Point mutations in an antibody Fv modelled against a DUF1934 protein

The target is a DUF1934 domain-containing protein from Lactobacillaceae. The site is formed mainly by β-strands bearing hydrophobic and polar side chains, together with adjoining loops.

Target sequence: MSATNNERPVSVKLQTTIHQDGDKETFTFTETGTLVEMNGTAYLRYTEHQAGFETPVTFKVRPNGEVSLKRSGESATHLRFMADQTIPTRYTTAQGSMLLDVQTTTLSANVADSFDSGIVEIAYSLLTGETILGDYTLRLEFNVN

Starting Fv: VH: EVQLQQSGPVLVKPGASVKISCKASGYTFTSYTMHWVRQSNGKSLEWIGRINTDSGSASYKHNFKDKASLTVDKSSSTAYMELHSLTSEDSAVYYCARGNFDYWGQGTTLTVSS VL: QAVVTQESALTTSPGETVTLTCRSSTGAFTYDERVNWVQEKPDHLFTGLIAGRTNRLPGVPARFSGSLIGDKAALTITGAQTEDEAIYFCALKGLIDNVFGGGTKLTVL

Here is the predicted structure of the unmutated complex.
């Protein structure tokens, strides 16, 4: 039985494609971090690096199929995804908090029983009220080293 | 060739309303958002708002929400901005710009003078 | 609410590399915030150069590139030409709002 914290080194590749205003942009992060399994939930913790900025990320895959992505930083975000559902999320700016709706169109989470690897694919939209702010596809792949 | 052709210059008195047109050609009009921007004193740019050209849903910068109204006519590939309750501070050059700010109209000069 | 700050003026010479910068008062650029670069030439001739921070728009010369440097967005002109003399605006595209910088006048002597 593993002794302490059950942390394993992990490689993470996250790719997000954004469609907004007739525009398309793809962001890719390839990082290393730690994986922890707790009660069937996979927790991935890693830091995104972009031009000298570091953003701590927690990516969570629950046994009930819920997935969450939390970025902690100056513009903290916490996106929650569940197939065919719209979930409000808090978006914090310098002027305060606002609620955005995360509308999940499709969600596929394939995590190995050993938690050694996984692929999560999500298509979603961000909304304020009835207004679509953008459409997104997200693919996260992880492999324990 | 992508082109955005705006209506001509306008001279009006304070309190009037005006409607500026932006006719698009050379691309699929409904595939891109249309933005509206103004340039005051020949330098500074202010974003006014945008309209989804397929749905007609518009959103505005807070300080323009009571000043501007955006509409589209899909059959003529034309976007419109109506400006209300004009004051001399609204005198500027007004532009339409396609979604990723790649193509701009030639500008419409609005002069509000008593 | 965001204030977008650019150099007011820069001078370069033909063949030199020059970098224009763009900084947001709300801090580092996030997933939700993208930066576009726009060129204004005389008589209000506006043309897009860069979308989504780094993507050169079709027809834009290869000497133009967009990047992030620290907490700033950057437009780099590698091998500036005399026709690059213009005013350059960055536009911060947020989730809801867009904000333009004050513009940088680039002189090529």
């Amino acid at each position: 039985m593993s002794a302490t914290n059950n942390e394993r080194p992990v490689s993470v590749k996250l790719q997000t494609t954004i469609h907004q205003d007739g525009d398309k942009e793809t962001f890719t992060f390839t990082e290393t971090g730690t994986l922890v399994e707790m009660n069937g939930t996979a927790y991935l913790r890693y830091t995104e690096h972009q031009a000298g900025f570091e953003t701590p990320v927690t990516f969570k895959v629950r046994p009930n199929g819920e997935v969450s992505l939390k970025r902690s930083g100056e513009s903290a975000t916490h996106l929650r995804f569940m197939a065919d559902q719209t979930i409000p999320t808090r978006y914090t700016t310098a002027q305060g908090s606002m609620l955005l709706d995360v509308q999940t169109t499709t969600l596929s989470a394939n995590v190995a029983d050993s938690f050694d690897s996984g692929i999560v694919e999500i298509a979603y939209s961000l909304l304020t009220g009835e207004t679509i702010l953008g459409d997104y596809t997200l693919r996260l792949e992880f492999n324990v080293n | 060739e992508v082109q955005l052709q705006q209506s001509g210059p306008v001279l009006v008195k304070p309190g009037a309303s005006v409607k500026i047109s932006c006719k698009a050609s050379g691309y699929t009009f409904t595939s891109y958002t249309m933005h509206w921007v103004r340039q005051s004193n020949g330098k500074s740019l202010e974003w006014i708002g945008r309209i989804n050209t397929d749905s007609g849903s518009a959103s505005y910068k807070h300080n323009f929400k009571d000043k501007a109204s955006l509409t589209v006519d899909k059959s003529s590939s034309t976007a419109y901005m109506e400006l209300h309750s004009l004051t001399s501070e609204d005198s500027a050059v007004y532009y339409c710009a396609r979604g990723n700010f790649d193509y701009w109209g030639q500008g419409t000069t609005l002069t509000v003078s008593s | 609410q965001a204030v977008v700050t650019q150099e007011s003026a820069l001078t370069t010479s033909p063949g030199e590399t020059v970098t224009l910068t763009c900084r947001s008062s709300t801090g580092a650029f996030t997933y939700d915030e993208r930066v576009n670069w726009v060129q204004e030439k005389p008589d209000h001739l506006f043309t897009g150069l860069i979308a989504g921070r780094t993507n050169r728009l079709p027809g834009v010369p290869a000497r133009f590139s967009g990047s992030l440097i620290g907490d700033k967005a950057a437009l780099t002109i590698t091998g500036a030409q005399t026709e690059d003399e213009a005013i350059y605006f960055c536009a911060l595209k947020g989730l809801i709002d867009n904000v333009f910088g004050g513009g940088t006048k680039l002189t090529v002597l």

All structures and outcomes here are model predictions, and none has been tested experimentally. Binder residues are marked HC (heavy chain) or LC (light chain), and unmarked residues are the target's. Numbering is sequential along each chain rather than by an antibody scheme. Each mutant is built on and compared with the running best, initially the starting Fv.

The first mutant combines HC p.Gly99Glu in CDR-H3 with LC p.Gly27Lys and LC p.Tyr31Phe in CDR-L1, and is predicted to impair binding. HC Glu99 rests against Gly22, LC Lys27 finds no steady partner, and LC Phe31 adds Ile18 to its Arg71 contact. HC Thr33 loses its hydrogen bond to Asp21. The new carboxylate may disturb this acidic turn, although no mutation is isolated.

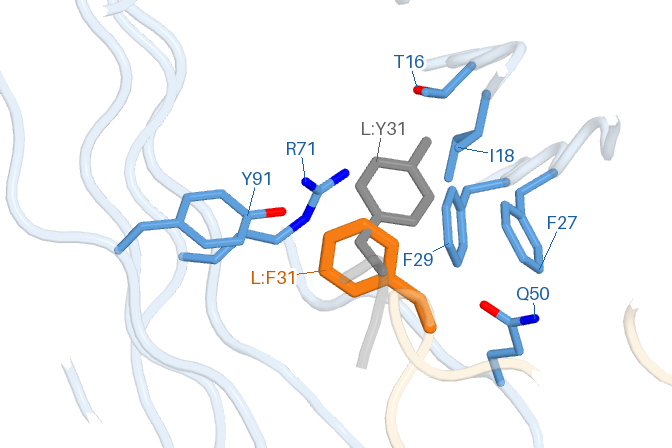
LC p.Tyr31Phe near Ile18, Phe27 and Arg71, with the old side chain gray, the new one orange and target residues blue. Each close-up shows one of several predicted models, with close polar atoms joined by dashes; the text counts only contacts that most of the models share.

Together, HC p.Tyr32Phe (CDR-H1), LC p.Arg53Tyr (CDR-L2) and LC p.Leu95Ile (CDR-L3) leave predicted binding about the same. HC Phe32 still meets Gly22, while LC Tyr53 keeps Phe27 but drops the hydrogen bond to Gln50. LC Ile95 retains Tyr91 and Leu133, adding Leu126 and a backbone hydrogen bond to Gln20. The starting Fv remains the running best.

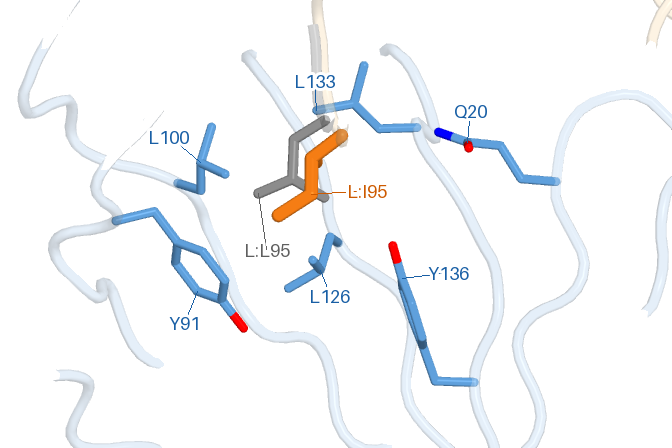
LC p.Leu95Ile with Gln20, Tyr91, Leu126 and Leu133.

LC p.Arg53His alone is predicted to improve binding and is carried forward. Histidine preserves the packing on Phe27 and gives up arginine's hydrogen bond to Gln50. A compact ring may suit this aromatic neighbour, but the contacts do not explain the gain.

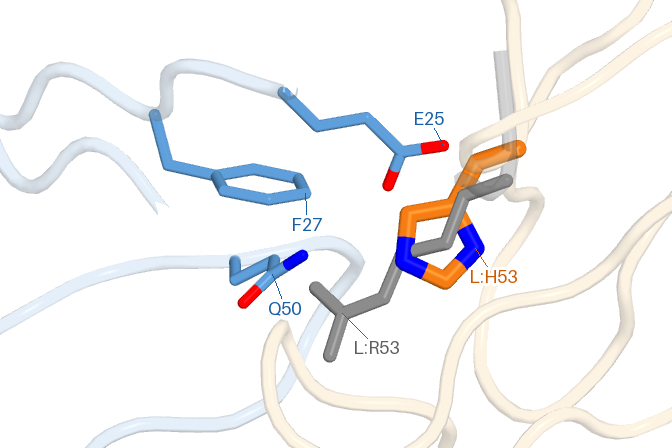
LC p.Arg53His with Glu25, Phe27 and Gln50.

HC p.Thr33Ser in CDR-H1 makes little difference to predicted binding and is not kept. Serine reproduces threonine's packing and hydrogen bonds with Asp21, including the link between backbones, so the methyl group appears dispensable.

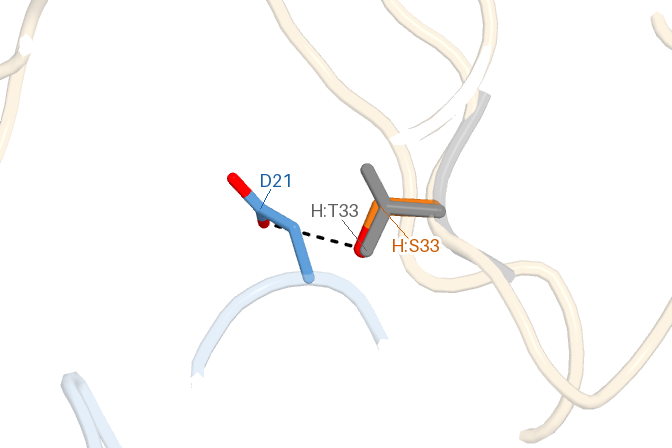
HC p.Thr33Ser beside Asp21.

HC p.Gly99Lys is predicted to impair binding. Where glycine only grazes Asp21 and Asp23, lysine presses against Asp23 without forming a salt bridge, and neighbouring HC Asn100 loses its backbone hydrogen bond to that residue. Since glutamate here also features in an unfavourable mutant, bulk or lost flexibility may matter more than charge.

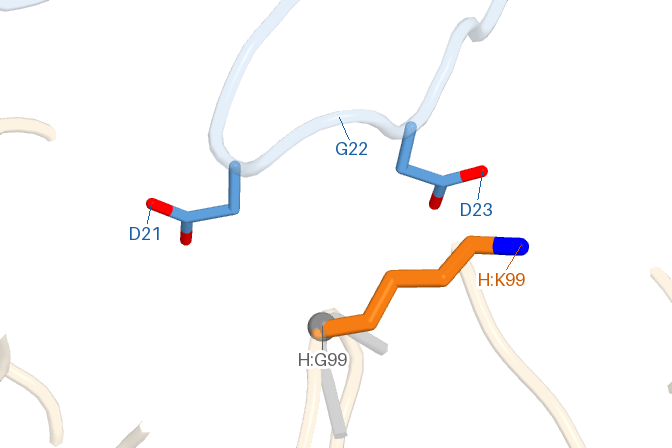
HC p.Gly99Lys with Asp21, Gly22 and Asp23.

The combination of HC p.Tyr32Arg, HC p.Ser57Ile (CDR-H2) and LC p.Asp32Asn (CDR-L1) is predicted to improve binding, and all three enter the running best. HC Arg32 keeps the Gly22 contact and adds a salt bridge to Asp23. LC Asn32 hydrogen-bonds to Tyr136, whereas the aspartate engaged Tyr91, and LC Phe29 gains a backbone hydrogen bond to Gln50. HC Ile57 merely brushes Thr131. Charge pairing at the acidic turn is a plausible contributor, but credit cannot be divided.

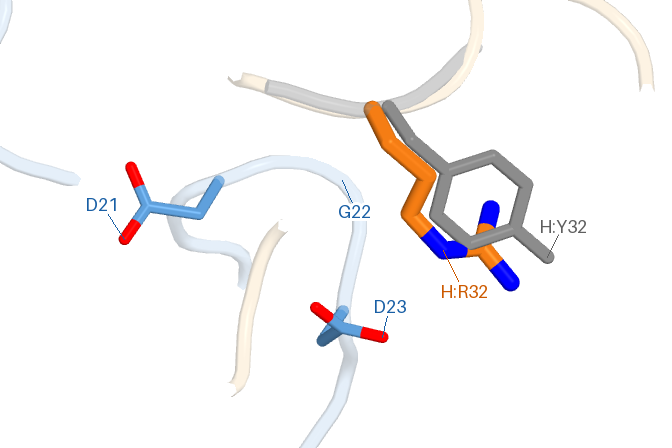
HC p.Tyr32Arg with Asp21, Gly22 and Asp23.

A mutant carrying HC p.Thr33His, LC p.Phe29Tyr (CDR-L1) and LC p.Asn55Leu (CDR-L2) is predicted to impair binding severely. HC His33 maintains the Asp21 interactions. LC Tyr29 loses the backbone hydrogen bond to Gln50, LC Leu55 gives up a marginal contact with Glu25, and LC Arg34 leaves Ile18. These modest changes neither fully explain the drop nor identify the mutation responsible.

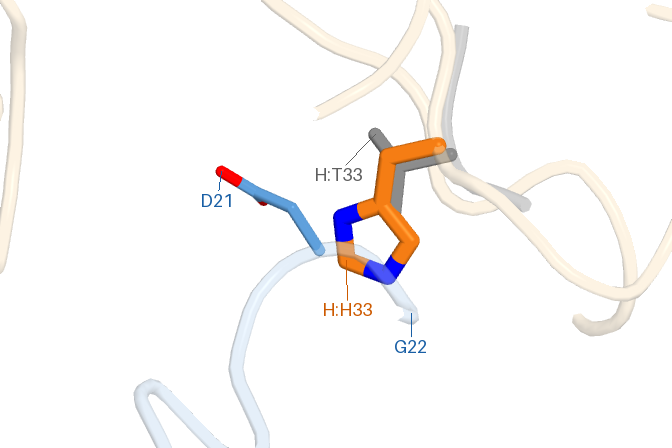
HC p.Thr33His with Asp21 and Gly22.

LC p.Leu95Trp is also predicted to impair binding greatly. Leucine lies against Tyr91, Leu126 and Leu133; tryptophan trades Leu133 for Thr77 and Leu100. LC Asn32 loses Tyr136, and HC Asp102 comes close to the like-charged Asp23. The large ring probably shifts the surrounding interface.

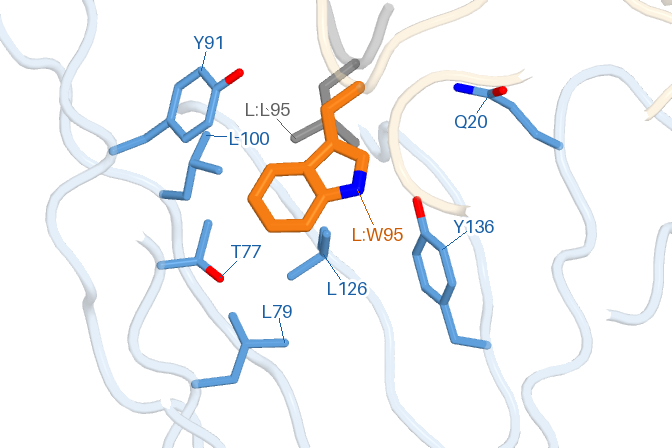
LC p.Leu95Trp among Thr77, Tyr91, Leu100 and Leu126.

At the same position, LC p.Leu95Met is predicted to impair binding, though less severely. Methionine retains only Tyr91, and LC Asn32 no longer packs against Tyr136. Given that isoleucine was tolerated within a combined mutant, this hydrophobic patch seems to prefer a compact, branched side chain.

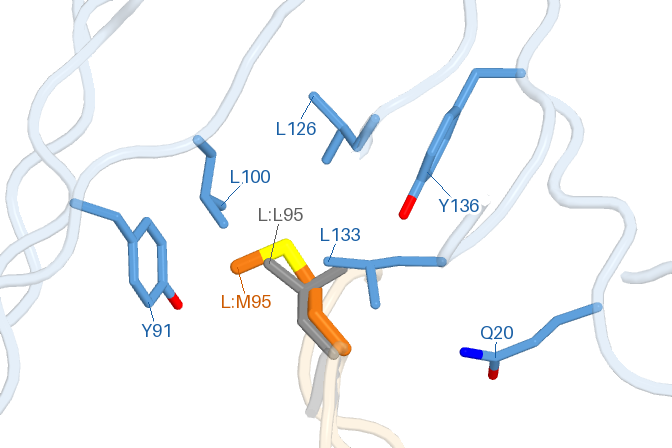
LC p.Leu95Met with Tyr91, Leu126 and Leu133.

LC p.Gly52His in CDR-L2 is predicted to impair binding sharply. Glycine's backbone hydrogen bond to Glu25 gives way to side-chain packing on Glu25 and Phe27. CDR-L1 also loses its hydrogen bonds to Gln50 and Tyr136 and its LC Tyr31 contact with Ile18, suggesting that the added bulk displaces that loop.

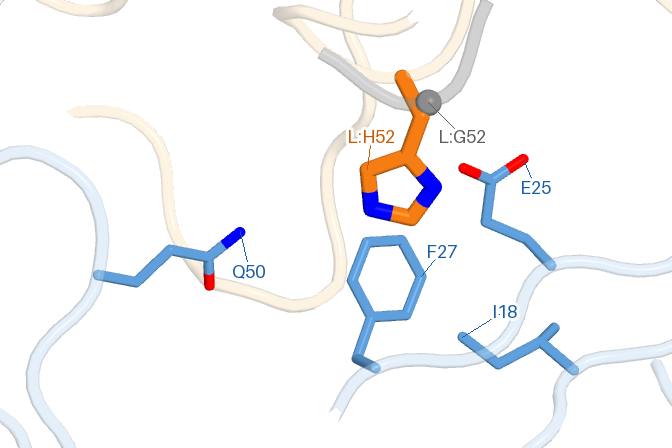
LC p.Gly52His with Ile18, Glu25, Phe27 and Gln50.

With LC p.Gly52Leu, binding is again predicted to be greatly impaired. Leucine likewise meets Glu25 and Phe27 at the expense of the backbone hydrogen bond, while LC Arg34 loses Phe27 and LC Asn32 stops packing on Tyr136. Polar and nonpolar replacements fare alike, which points to a lack of room.

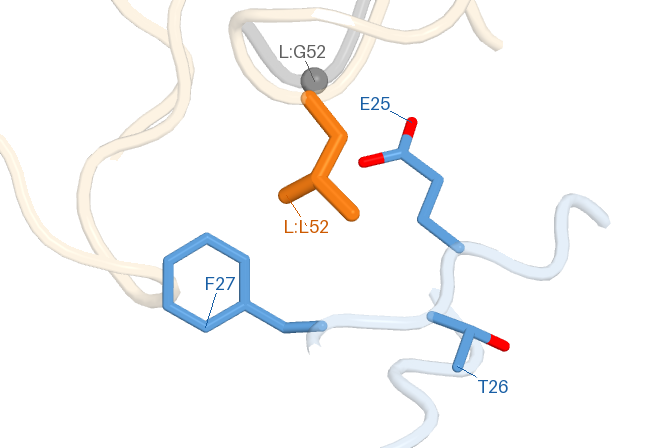
LC p.Gly52Leu with Glu25, Thr26 and Phe27.

Combining LC p.Glu33Thr and LC p.Arg34Val in CDR-L1 with LC p.Lys93Gln in CDR-L3 is predicted to impair binding severely, and the complex can no longer be modelled reliably. In the running best, LC Arg34 lies against Ile18 and Phe27, hydrogen-bonds to Gln20 and forms a salt bridge with Glu25. LC Lys93 pairs with Asp21, whereas LC Glu33 hardly reaches Thr93. Removing these positive charges is a likely cause, though their separate effects are unknown.

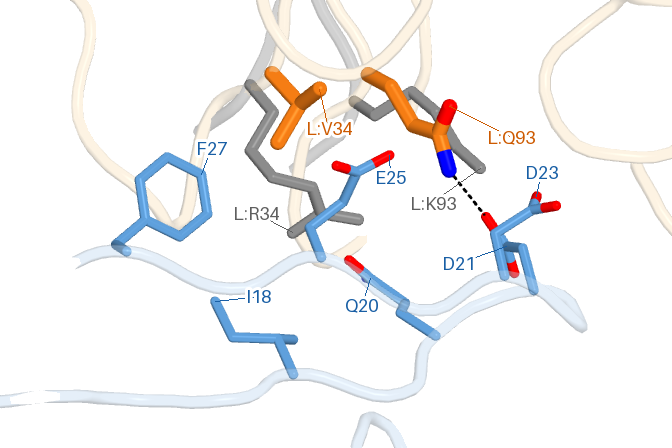
LC p.Arg34Val and LC p.Lys93Gln with Gln20, Asp21, Glu25 and Phe27.

LC p.Ile96Val in CDR-L3 leaves predicted binding essentially unchanged and is set aside. The shorter side chain still reaches Met98 and Leu133, apparently covering them adequately, although LC Arg34 loses contact with Ile18.

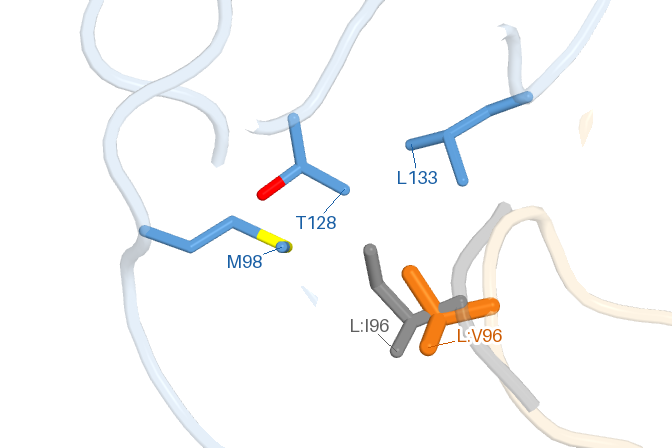
LC p.Ile96Val with Met98 and Leu133.

LC p.Asn32Trp has no clear effect on predicted binding, so asparagine stays. Tryptophan spreads across Thr77, Leu79, Tyr91, Leu126 and Tyr136, and CDR-L1 picks up contacts with Gln95. However, the hydrogen bond to Tyr136 disappears and LC Leu95 leaves Leu133, so gains and losses may cancel.

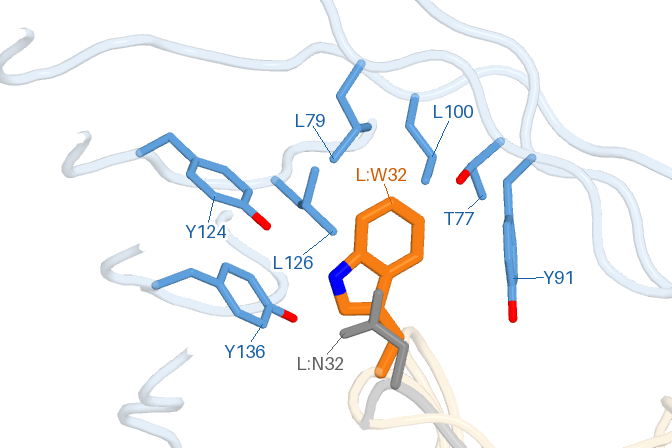
LC p.Asn32Trp among Thr77, Leu79, Tyr91, Leu126 and Tyr136.

LC p.Tyr31Ile is predicted to improve binding and becomes the running best. By this stage the tyrosine packs against Thr16, Ile18, Phe27 and Tyr136, and also touches and hydrogen-bonds to Arg71. Isoleucine keeps all but Arg71. No contact is gained, so a better fit of the smaller hydrophobic side chain is only a possible explanation.

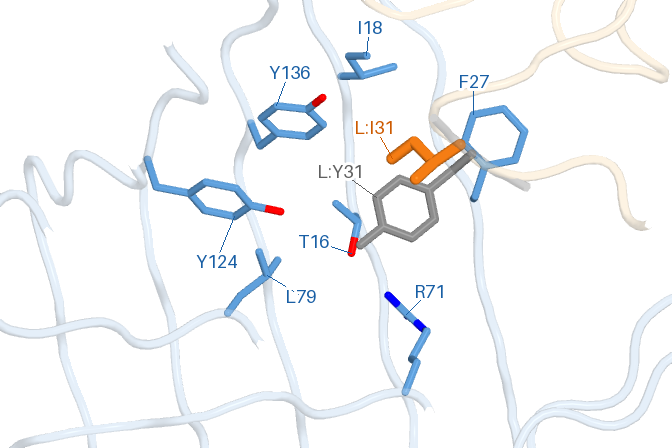
LC p.Tyr31Ile with Thr16, Ile18, Phe27, Arg71 and Tyr136.

LC p.Ile31Thr is predicted to impair binding. Threonine holds on to Phe27 but loses Thr16, Ile18 and Tyr136, while HC Asn100 gains a hydrogen bond to Asp23. It is probably too small and polar to cover this largely hydrophobic surface.

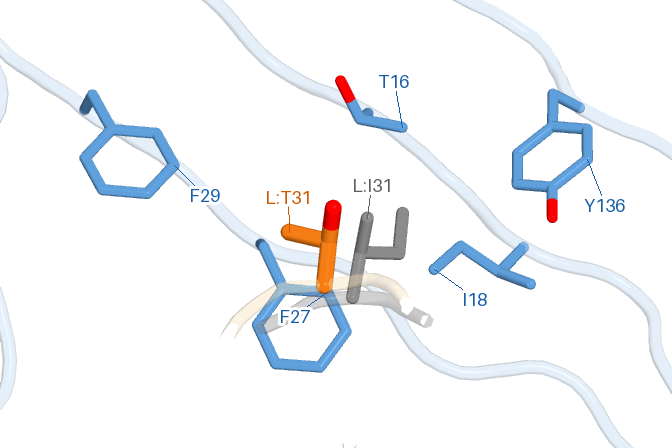
LC p.Ile31Thr with Thr16, Ile18, Phe27 and Tyr136.

The best design overall carries HC p.Tyr32Arg, HC p.Ser57Ile, LC p.Tyr31Ile, LC p.Asp32Asn and LC p.Arg53His. It is predicted to bind far better than the starting Fv, and its interface is modelled with confidence.

Final Fv: VH: EVQLQQSGPVLVKPGASVKISCKASGYTFTSRTMHWVRQSNGKSLEWIGRINTDSGIASYKHNFKDKASLTVDKSSSTAYMELHSLTSEDSAVYYCARGNFDYWGQGTTLTVSS VL: QAVVTQESALTTSPGETVTLTCRSSTGAFTINERVNWVQEKPDHLFTGLIAGHTNRLPGVPARFSGSLIGDKAALTITGAQTEDEAIYFCALKGLIDNVFGGGTKLTVL

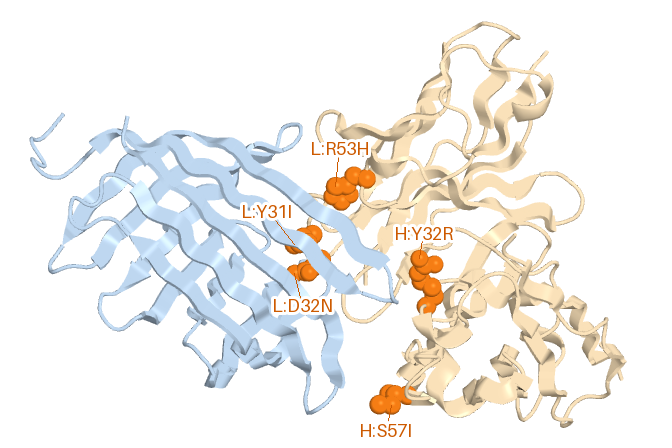
The whole final complex, with the target pale blue, the binder pale orange and side chains that differ from the start as orange spheres.

The predictions favor a binder that meets the target's acidic stretch with positive charge: LC Lys93 at Asp21, HC Arg32 at Asp23 and LC Arg34 at Glu25, although each was changed only in combination. HC Thr33, for which serine can substitute, and HC His35 add hydrogen bonds to Asp21. On the hydrophobic surfaces they favor medium-sized, branched side chains: isoleucine at LC 31 against Ile18, Phe27 and Tyr136, leucine or perhaps isoleucine at LC 95 against Tyr91, Leu126 and Leu133, and isoleucine or valine at LC 96 against Met98 and Leu133. Histidine is preferred to arginine at LC 53 beside Phe27, while LC 32 accepts asparagine or tryptophan near Tyr91 and Tyr136. Glycine is favored at LC 52 and HC 99, where the backbone runs close to the target. The modelled results argue against bulk at those glycines, tryptophan or methionine at LC 95, threonine at LC 31, and removing the LC 34 and LC 93 charges together.